The binder covers a mostly helical surface of the target, a terminase, where hydrophobic side chains lie among charged ones, and it extends onto a loop near the end of the target chain.

Target sequence: MSKEKKINVARALTAQLHASEEAIDTALTEAAHLIETYVTSRRAINMSAIIGADVHKHTLEAMIALRDAQEHMSAAHAALRQVQTQVGLSPSAVVPINDKPEKDDKDGPTGRLVTPEQAA

Starting binder sequence: QSWSNLSGESAREIIEILDKGEKSPEEVYDEFVEENPDDEIDIKLLEVLLTVYVNVGPSAALAIAELL

The two are predicted to dock like this:
């Protein structure tokens, strides 16, 4: 495979990986807003904490799963960068055209939502 | 083998520590894991709490704590 084809494939994979990471980040944020809305609504109408317990239980379990997904996608991103380096591609060559730089994506305990400077 | 080390009370205390700047999210995480290395579910729940605190806001994190 020519170097130009390798770069094009790498750019397409990187763009789709970034899109996947953003989708998971957004889903986790919306689940947090759902929890906040549930708690606020419960207070406003003096609803018993037992009513709706299954709703928030499943939502919290979904948030745990989304956090796990963030961790796996960050690991996939790091693995892709390692492969690209091993085949002689520079990070600047595979950054999407809208110029969001690829940085070390190793996930911390607060997830990928921490700072833009760690999104490469 | 603990019953749970991330209760609603513990979660609220963690949020207070973060609000006061007494510890970073990483320090809180590292201390919890060191004290509770076998509580995989509670560790994941802490990761969710910290992620929400930092990236959504303290009020959303408090809402999670209220449900614990």
């Amino acid at each position: 495979m020519s170097k130009e084809k390798k770069i094009n494939v790498a750019r397409a994979l990187t763009a789709q990986l970034h899109a996947s990471e953003e989708a998971i980040d957004t889903a986790l944020t919306e689940a947090a807003h759902l929890i906040e809305t549930y708690v606020t609504s419960r207070r406003a109408i003096n609803m018993s904490a037992i009513i709706g317990a299954d709703v928030h239980k499943h939502t919290l379990e979904a948030m745990i799963a989304l956090r796990d997904a963030q961790e796996h996608m960050s690991a996939a991103h790091a693995a892709l960068r390692q492969v690209q380096t091993q085949v002689g591609l520079s990070p600047s060559a595979v950054v999407p055209i809208n110029d969001k730089p690829e940085k070390d994506d190793k996930d911390g305990p607060t997830g990928r939502l921490v700072t833009p400077e760690q999104a490469a | 083998q603990s019953w749970s080390n991330l209760s609603g009370e513990s979660a609220r205390e963690i949020i207070e520590i973060l609000d006061k700047g007494e510890k970073s999210p990483e320090e809180v995480y590292d201390e919890f894991v060191e004290e509770n290395p076998d509580d995989e579910i509670d560790i994941k729940l802490l990761e969710v709490l910290l992620t929400v605190y930092v990236n959504v806001g303290p009020s959303a994190a408090l809402a999670i704590a209220e449900l614990l």

Every structure and binding effect described here is computed, and none is measured. The binder's third and fourth helices supply most of the contacts, while its second helix meets the target loop at Pro109 and Thr110. Each mutant is compared with the baseline, the best design so far.

The first mutant changes leucine 67 to tyrosine and is probably a weaker binder than the baseline. From the fourth helix, the leucine rests against the target's Ile35, Tyr38, Val39 and His56, whereas the tyrosine keeps only His56. A long ring with a polar tip may suit this largely hydrophobic patch less well.

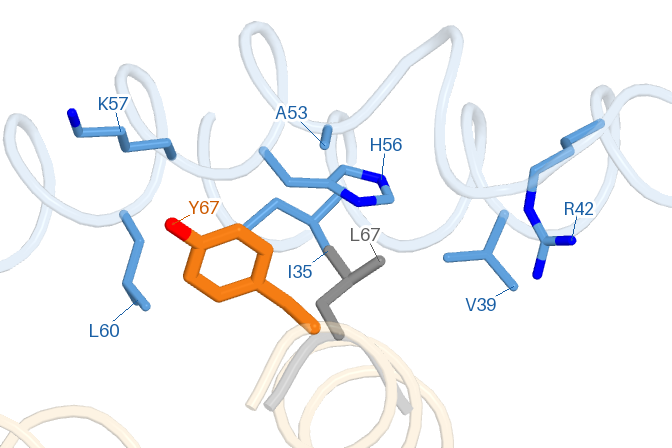
Leucine 67 to tyrosine near the target's Ile35, Val39 and His56, with the old side chain gray, the new one orange and target residues blue. The close-ups each come from a single predicted structure, whose polar contacts are dashed; the text follows the consensus of the predictions, so the two can differ.

With valine 54 to leucine, the complex is predicted to hold about as tightly as the baseline. This third-helix position trades the target's Thr110 for Leu113, and the binder's Thr51 also leaves Thr110. The new hydrophobic contact may offset those losses, and the swap is not kept.

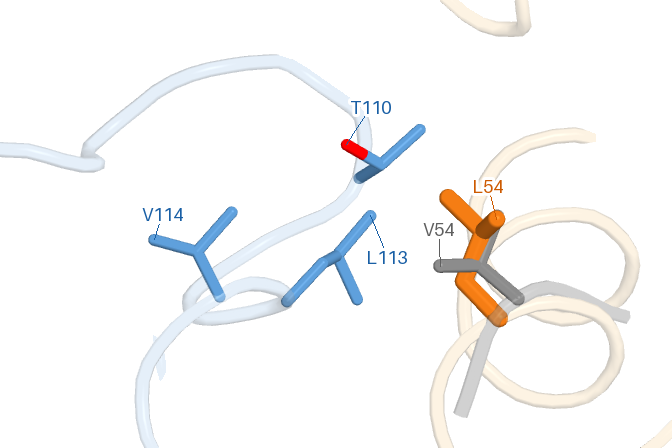
Valine 54 to leucine beside the target's Thr110, Leu113 and Val114.

Changing tyrosine 29 to glutamate weakens the predicted interaction. The tyrosine, on the second helix, lies against the target's Pro109, a natural partner for an aromatic ring, while glutamate finds no lasting contact. The binder also loses Thr51's contact with target Thr110 and Glu66's salt bridge to target Arg42.

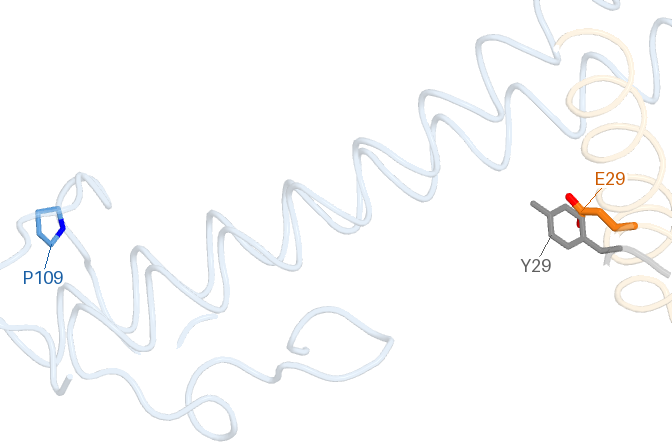
Tyrosine 29 to glutamate beside the target's Pro109.

The next mutant combines glutamate 47 to aspartate, leucine 50 to glycine and asparagine 55 to glutamate, and is probably the stronger binder. All are in the third helix. Asp47 keeps the salt bridge to the target's Arg67 but no longer sits near its Glu71, plausibly easing repulsion. Gly50 gives up only a glancing touch on the target loop. Glu55 loses the asparagine's hydrogen bond to the target backbone at Thr110 and approaches the like-charged target Asp25, and the binder's Thr51 leaves Thr110 too. The contacts only partly explain the gain, and no swap can take sole credit. All three enter the baseline.

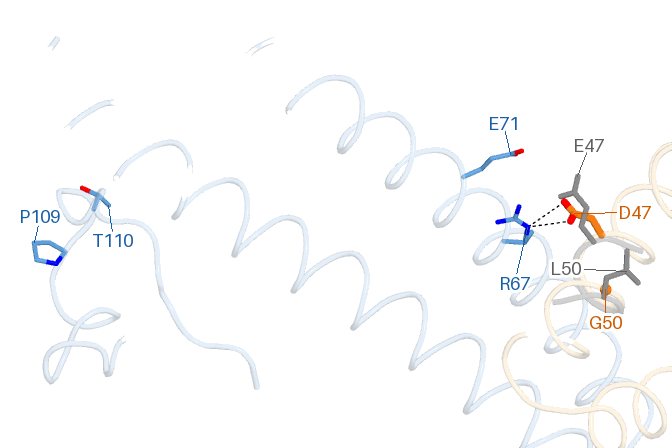
Glutamate 47 to aspartate and leucine 50 to glycine, with the target's Arg67, Glu71, Pro109 and Thr110.

The complex with leucine 68 to isoleucine is expected to be about as tight as this new baseline. The binder's terminal leucine only grazes the target's Leu60, so little is lost when isoleucine makes no steady contact. The binder's Ile64 picks up the target's Ile35 and Met63 without evident benefit, and the baseline stands.

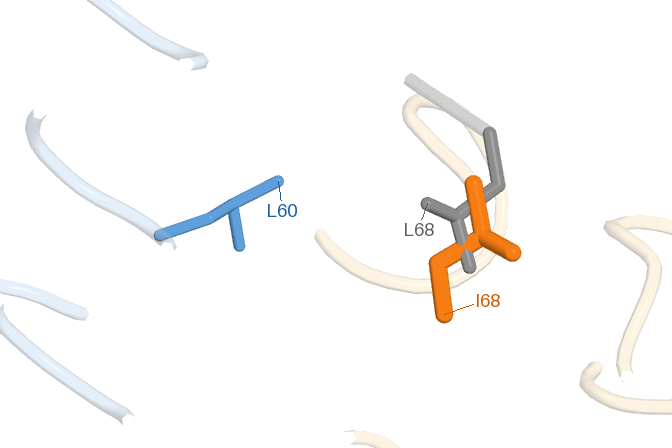
Leucine 68 to isoleucine near the target's Leu60.

Once valine 48 to histidine is introduced, the modelled interaction weakens sharply. The valine sits on the third helix against the target's Met63 and Ile64. The mutant cannot be placed reliably on the target, but a bulkier, polar ring probably fits badly against these hydrophobic side chains.

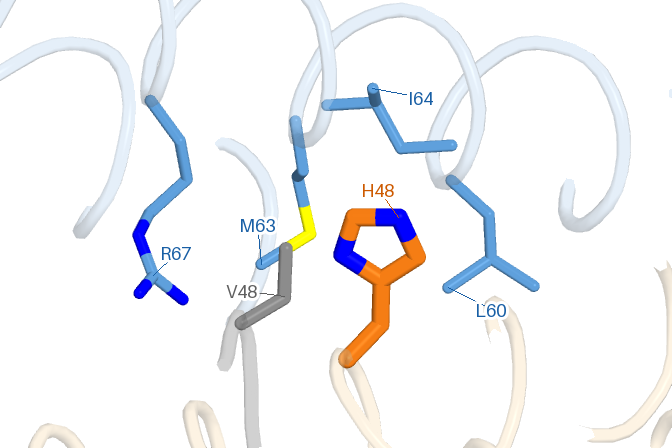
Valine 48 to histidine among the target's Leu60, Met63, Ile64 and Arg67.

A mutant with valine 48 to threonine, valine 52 to threonine and leucine 67 to alanine is probably a much weaker binder. Thr48 keeps the target's Met63 but loses its Ile64, Thr52 only brushes the target Ala32 that valine packed against, and Ala67 reaches just His56 of its former patch. Each swap removes hydrophobic surface, so any or all could be responsible.

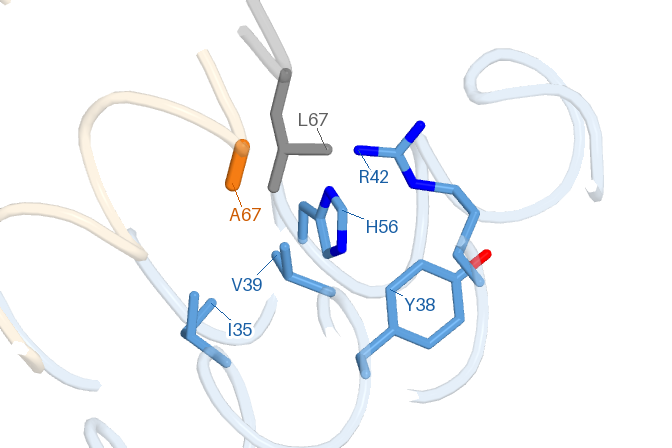
Leucine 67 to alanine, with the target's Ile35, Tyr38, Val39 and His56.

With alanine 63 to histidine, glutamate 66 to glutamine and leucine 68 to phenylalanine, the complex is predicted to be far looser. The binder's His63 keeps the target's Glu36 and Val39 but loses Ile35. Neutral Gln66 gives up the salt bridges to the target's Arg42 and Arg43, and Phe68 merely grazes target Leu60, as leucine did. The binder's Ser59 also loses its hydrogen bond to Glu36. Crowding and lost charge may both unsettle the fourth helix.

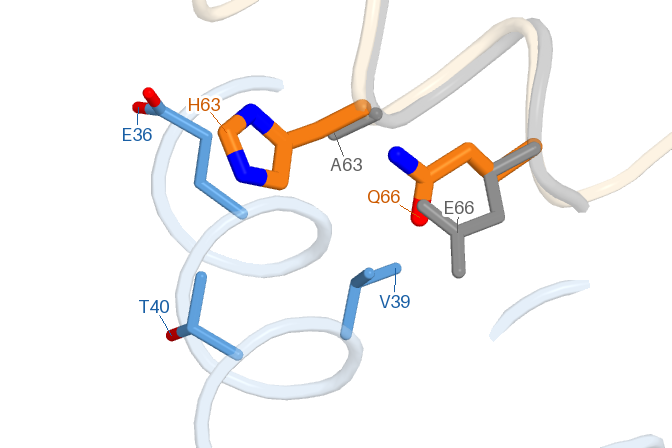
Alanine 63 to histidine and glutamate 66 to glutamine near the target's Glu36, Val39 and Thr40, with the old binder laid onto the new pose.

Introducing valine 52 to threonine, glutamate 55 to lysine and alanine 60 to leucine greatly weakens the computed interaction. Lys55 forms a salt bridge with the target's Asp25, and the binder's Leu60, on the fourth helix, spreads from target Glu36 onto Ala32 and His33. But Thr52 loosens its hold on Ala32, and the binder loses Ser59's bond to Glu36 and Ala63's contact with target Ile35. The new contacts apparently do not make up for the disturbed ones.

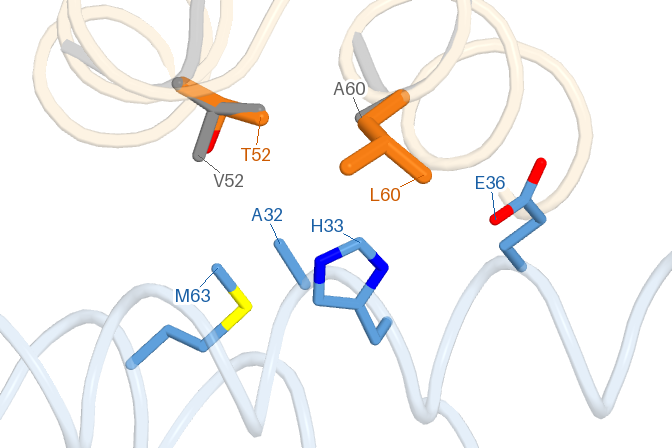
Alanine 60 to leucine and valine 52 to threonine near the target's Ala32, His33, Glu36 and Met63, with the old binder laid onto the new pose.

The mutant carrying aspartate 42 to glycine, aspartate 47 to glutamate and alanine 60 to tyrosine probably binds far more weakly. No dependable pose emerges. In the baseline, the binder's Asp42 has no steady partner, Asp47 pairs with target Arg67, and Ala60 lies against target Glu36. Tyrosine may be too large there, though glycine could also destabilize the third helix and Glu47 could restore the earlier repulsion.

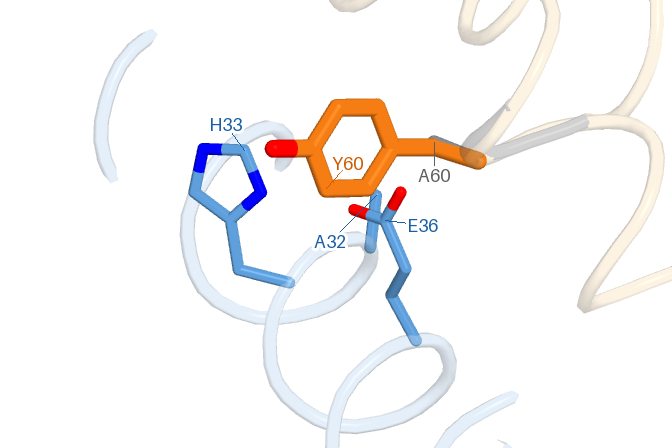
Alanine 60 to tyrosine near the target's Ala32, His33 and Glu36, with the mutant laid onto the baseline pose.

The complex with tryptophan 3 to leucine, glutamate 55 to leucine and leucine 67 to tyrosine is expected to be much less tight. The tryptophan, in the binder's opening loop, covers the target's Lys57, Leu60 and Glu61, all of which Leu3 loses. Leu55 puts a hydrophobic group against target Asp25, and the binder's Val56 and Ser59 lose target Ala32 and Glu36, respectively. Tyr67 this time retains the leucine's contacts, so its fit seems to depend on context.

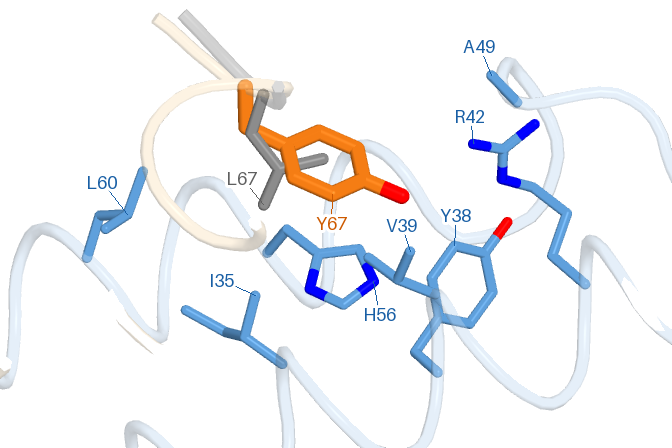
Leucine 67 to tyrosine among the target's Ile35, Tyr38, Val39 and His56, with the old binder laid onto the new pose.

With aspartate 47 to asparagine, isoleucine 64 to leucine and glutamate 66 to tyrosine, the predicted interaction weakens severely. The mutant's placement is too uncertain to read contacts from. The swaps remove the charges that pair with the target's Arg67, Arg42 and Arg43 and reshape the side chain touching its Leu60. Lost salt bridges are a plausible cause, though not an isolated one.

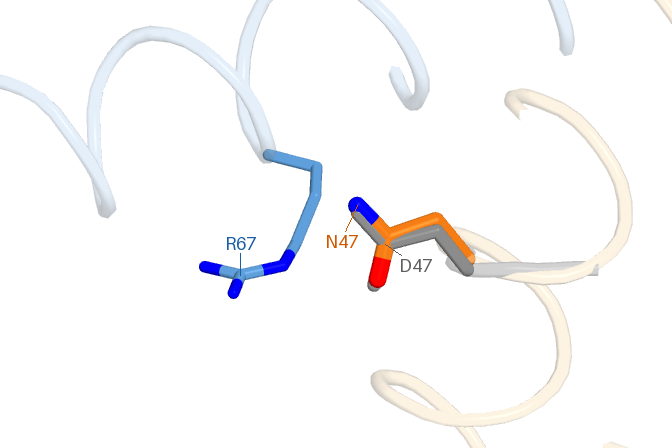
Aspartate 47 to asparagine beside the target's Arg67, with the mutant laid onto the baseline pose.

The leucine 67 to isoleucine mutant is probably a stronger binder than the baseline. Isoleucine keeps the target's Ile35 and His56, gives up Tyr38 and Val39, and gains Leu60. The chemistry is unchanged, so branching closer to the backbone presumably gives a better fit between the target's helices. This becomes the baseline, and in its model the binder's Glu55 also forms a salt bridge with target Lys106 and a hydrogen bond with target Gln70.

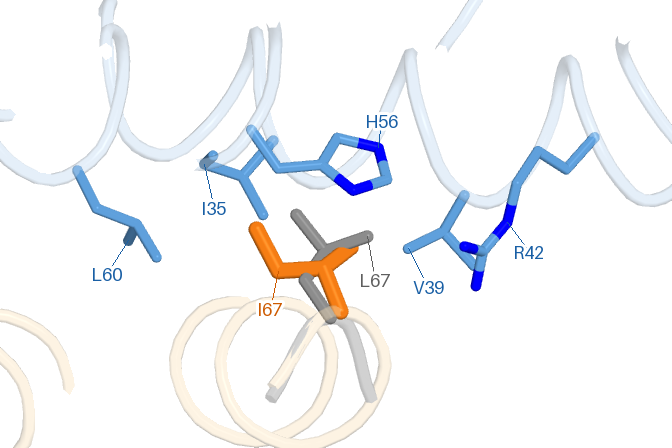
Leucine 67 to isoleucine among the target's Ile35, Val39, His56 and Leu60, with the old binder laid onto the new pose.

With glycine 50 to alanine, glutamate 55 to aspartate and alanine 60 to leucine, the complex is predicted to bind less tightly. Asp55 loses both Lys106 and Gln70 on the target, perhaps because it is too short, and Ala50 loses glycine's faint touch on target Thr110. The binder's Leu60 again adds the target's Ala32 and His33, while its Ile64 comes away from the target's Leu60.

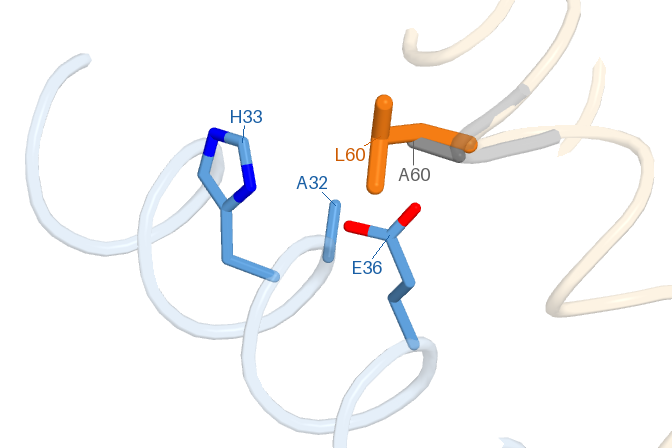
Alanine 60 to leucine against the target's Ala32, His33 and Glu36.

Changing tryptophan 3 to glutamine weakens the modelled interaction. Glutamine holds none of the target's Lys57, Leu60 and Glu61, and small packing shifts follow along the binder's fourth helix. Since leucine also lost these contacts, the broad ring seems to be what reaches across them, and this lone swap suggests that it contributes.

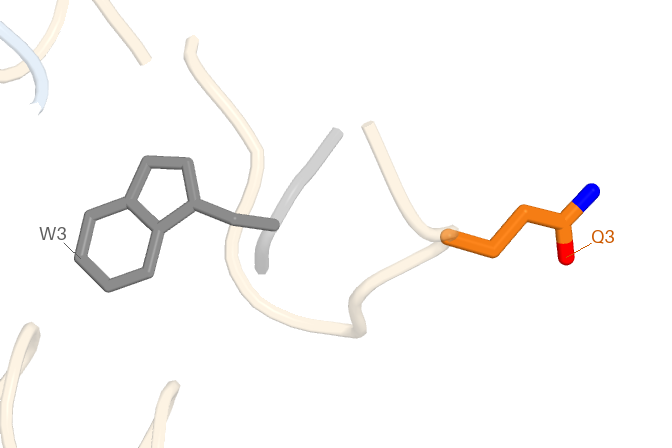
Tryptophan 3 to glutamine, with the old binder laid onto the new pose and no target residue close enough to draw.

The mutant with proline 25 to alanine, glutamate 55 to lysine and glutamate 66 to serine is probably the weaker binder. Ala25, on the second helix, leaves the target's Thr110 and only skims Arg112. Lys55 pairs with target Asp25 at the expense of Lys106 and Gln70, and Ser66 gives up the salt bridge to target Arg43. The binder's Val56, Ala60 and Ile64 lose packing too, so the cost cannot be assigned to one swap.

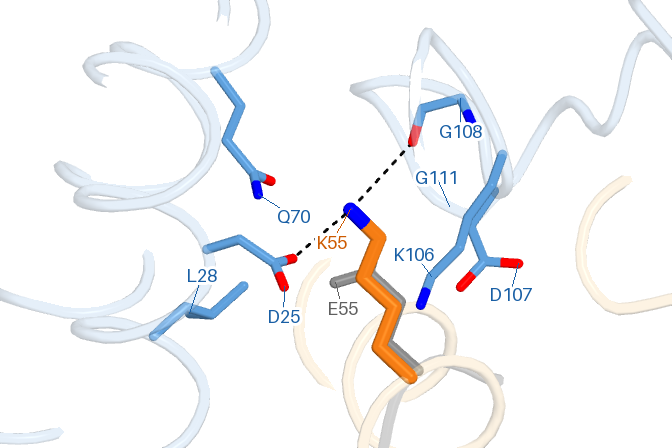
Glutamate 55 to lysine, with the target's Asp25, Gln70 and Lys106.

With leucine 46 to valine, valine 48 to glutamine and valine 56 to lysine, the complex is expected to be far looser. It has no trustworthy pose. In the baseline, the binder's Leu46 hardly reaches target Thr110, but Val48 lies against the target's Met63 and Ile64, and Val56 against its Thr29 and Ala32. Putting long polar side chains into these close contacts is the likeliest problem.

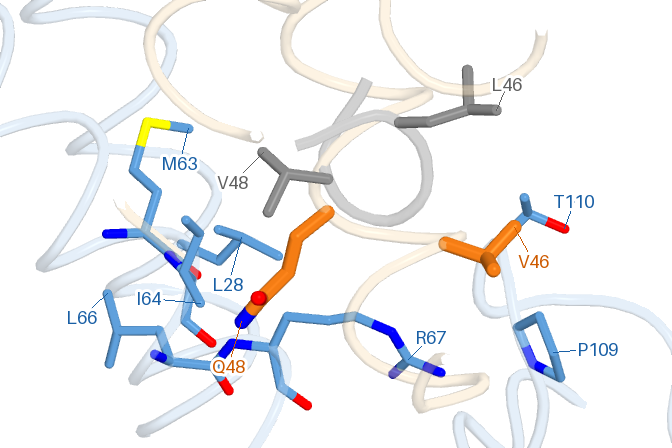
Valine 48 to glutamine and leucine 46 to valine near the target's Met63, Ile64 and Thr110, with the mutant laid onto the baseline pose.

The best design carries glutamate 47 to aspartate, leucine 50 to glycine, asparagine 55 to glutamate and leucine 67 to isoleucine. It is predicted to bind far better than the start, with a confidently modelled interface.

Final binder sequence: QSWSNLSGESAREIIEILDKGEKSPEEVYDEFVEENPDDEIDIKLLDVLGTVYVEVGPSAALAIAEIL

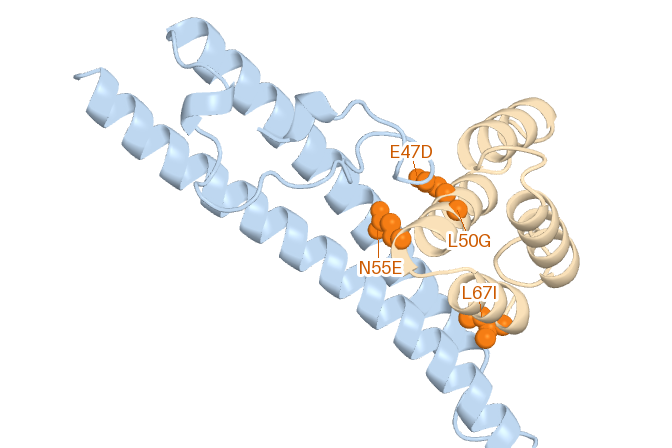
The whole final complex, with the target pale blue, the binder pale orange and side chains that differ from the start as orange spheres.

The predictions favor a binder with compact hydrophobic side chains at the centre: Val48 against the target's Met63 and Ile64, and Ile67 against its Ile35, His56 and Leu60. At the edges they favor aromatic rings, with Trp3 over the target's Lys57, Leu60 and Glu61, and Tyr29 on its Pro109. Single swaps support each of these choices, while binder positions 54 and 68 tolerate the conservative changes tried.

With less certainty, since the swaps came in groups, they favor valines at binder positions 52 and 56 against target Ala32, and alanines at 60 and 63 beside target Glu36, where the binder's Ser59 makes its hydrogen bond. They also favor acids of suitable reach: Asp47 for target Arg67, Glu55 for target Lys106 and Gln70, and Glu66 for target Arg43. They argue against polar groups at the hydrophobic centre, added bulk where the fourth helix lies close to the target, and removal of the aromatic rings or paired acids.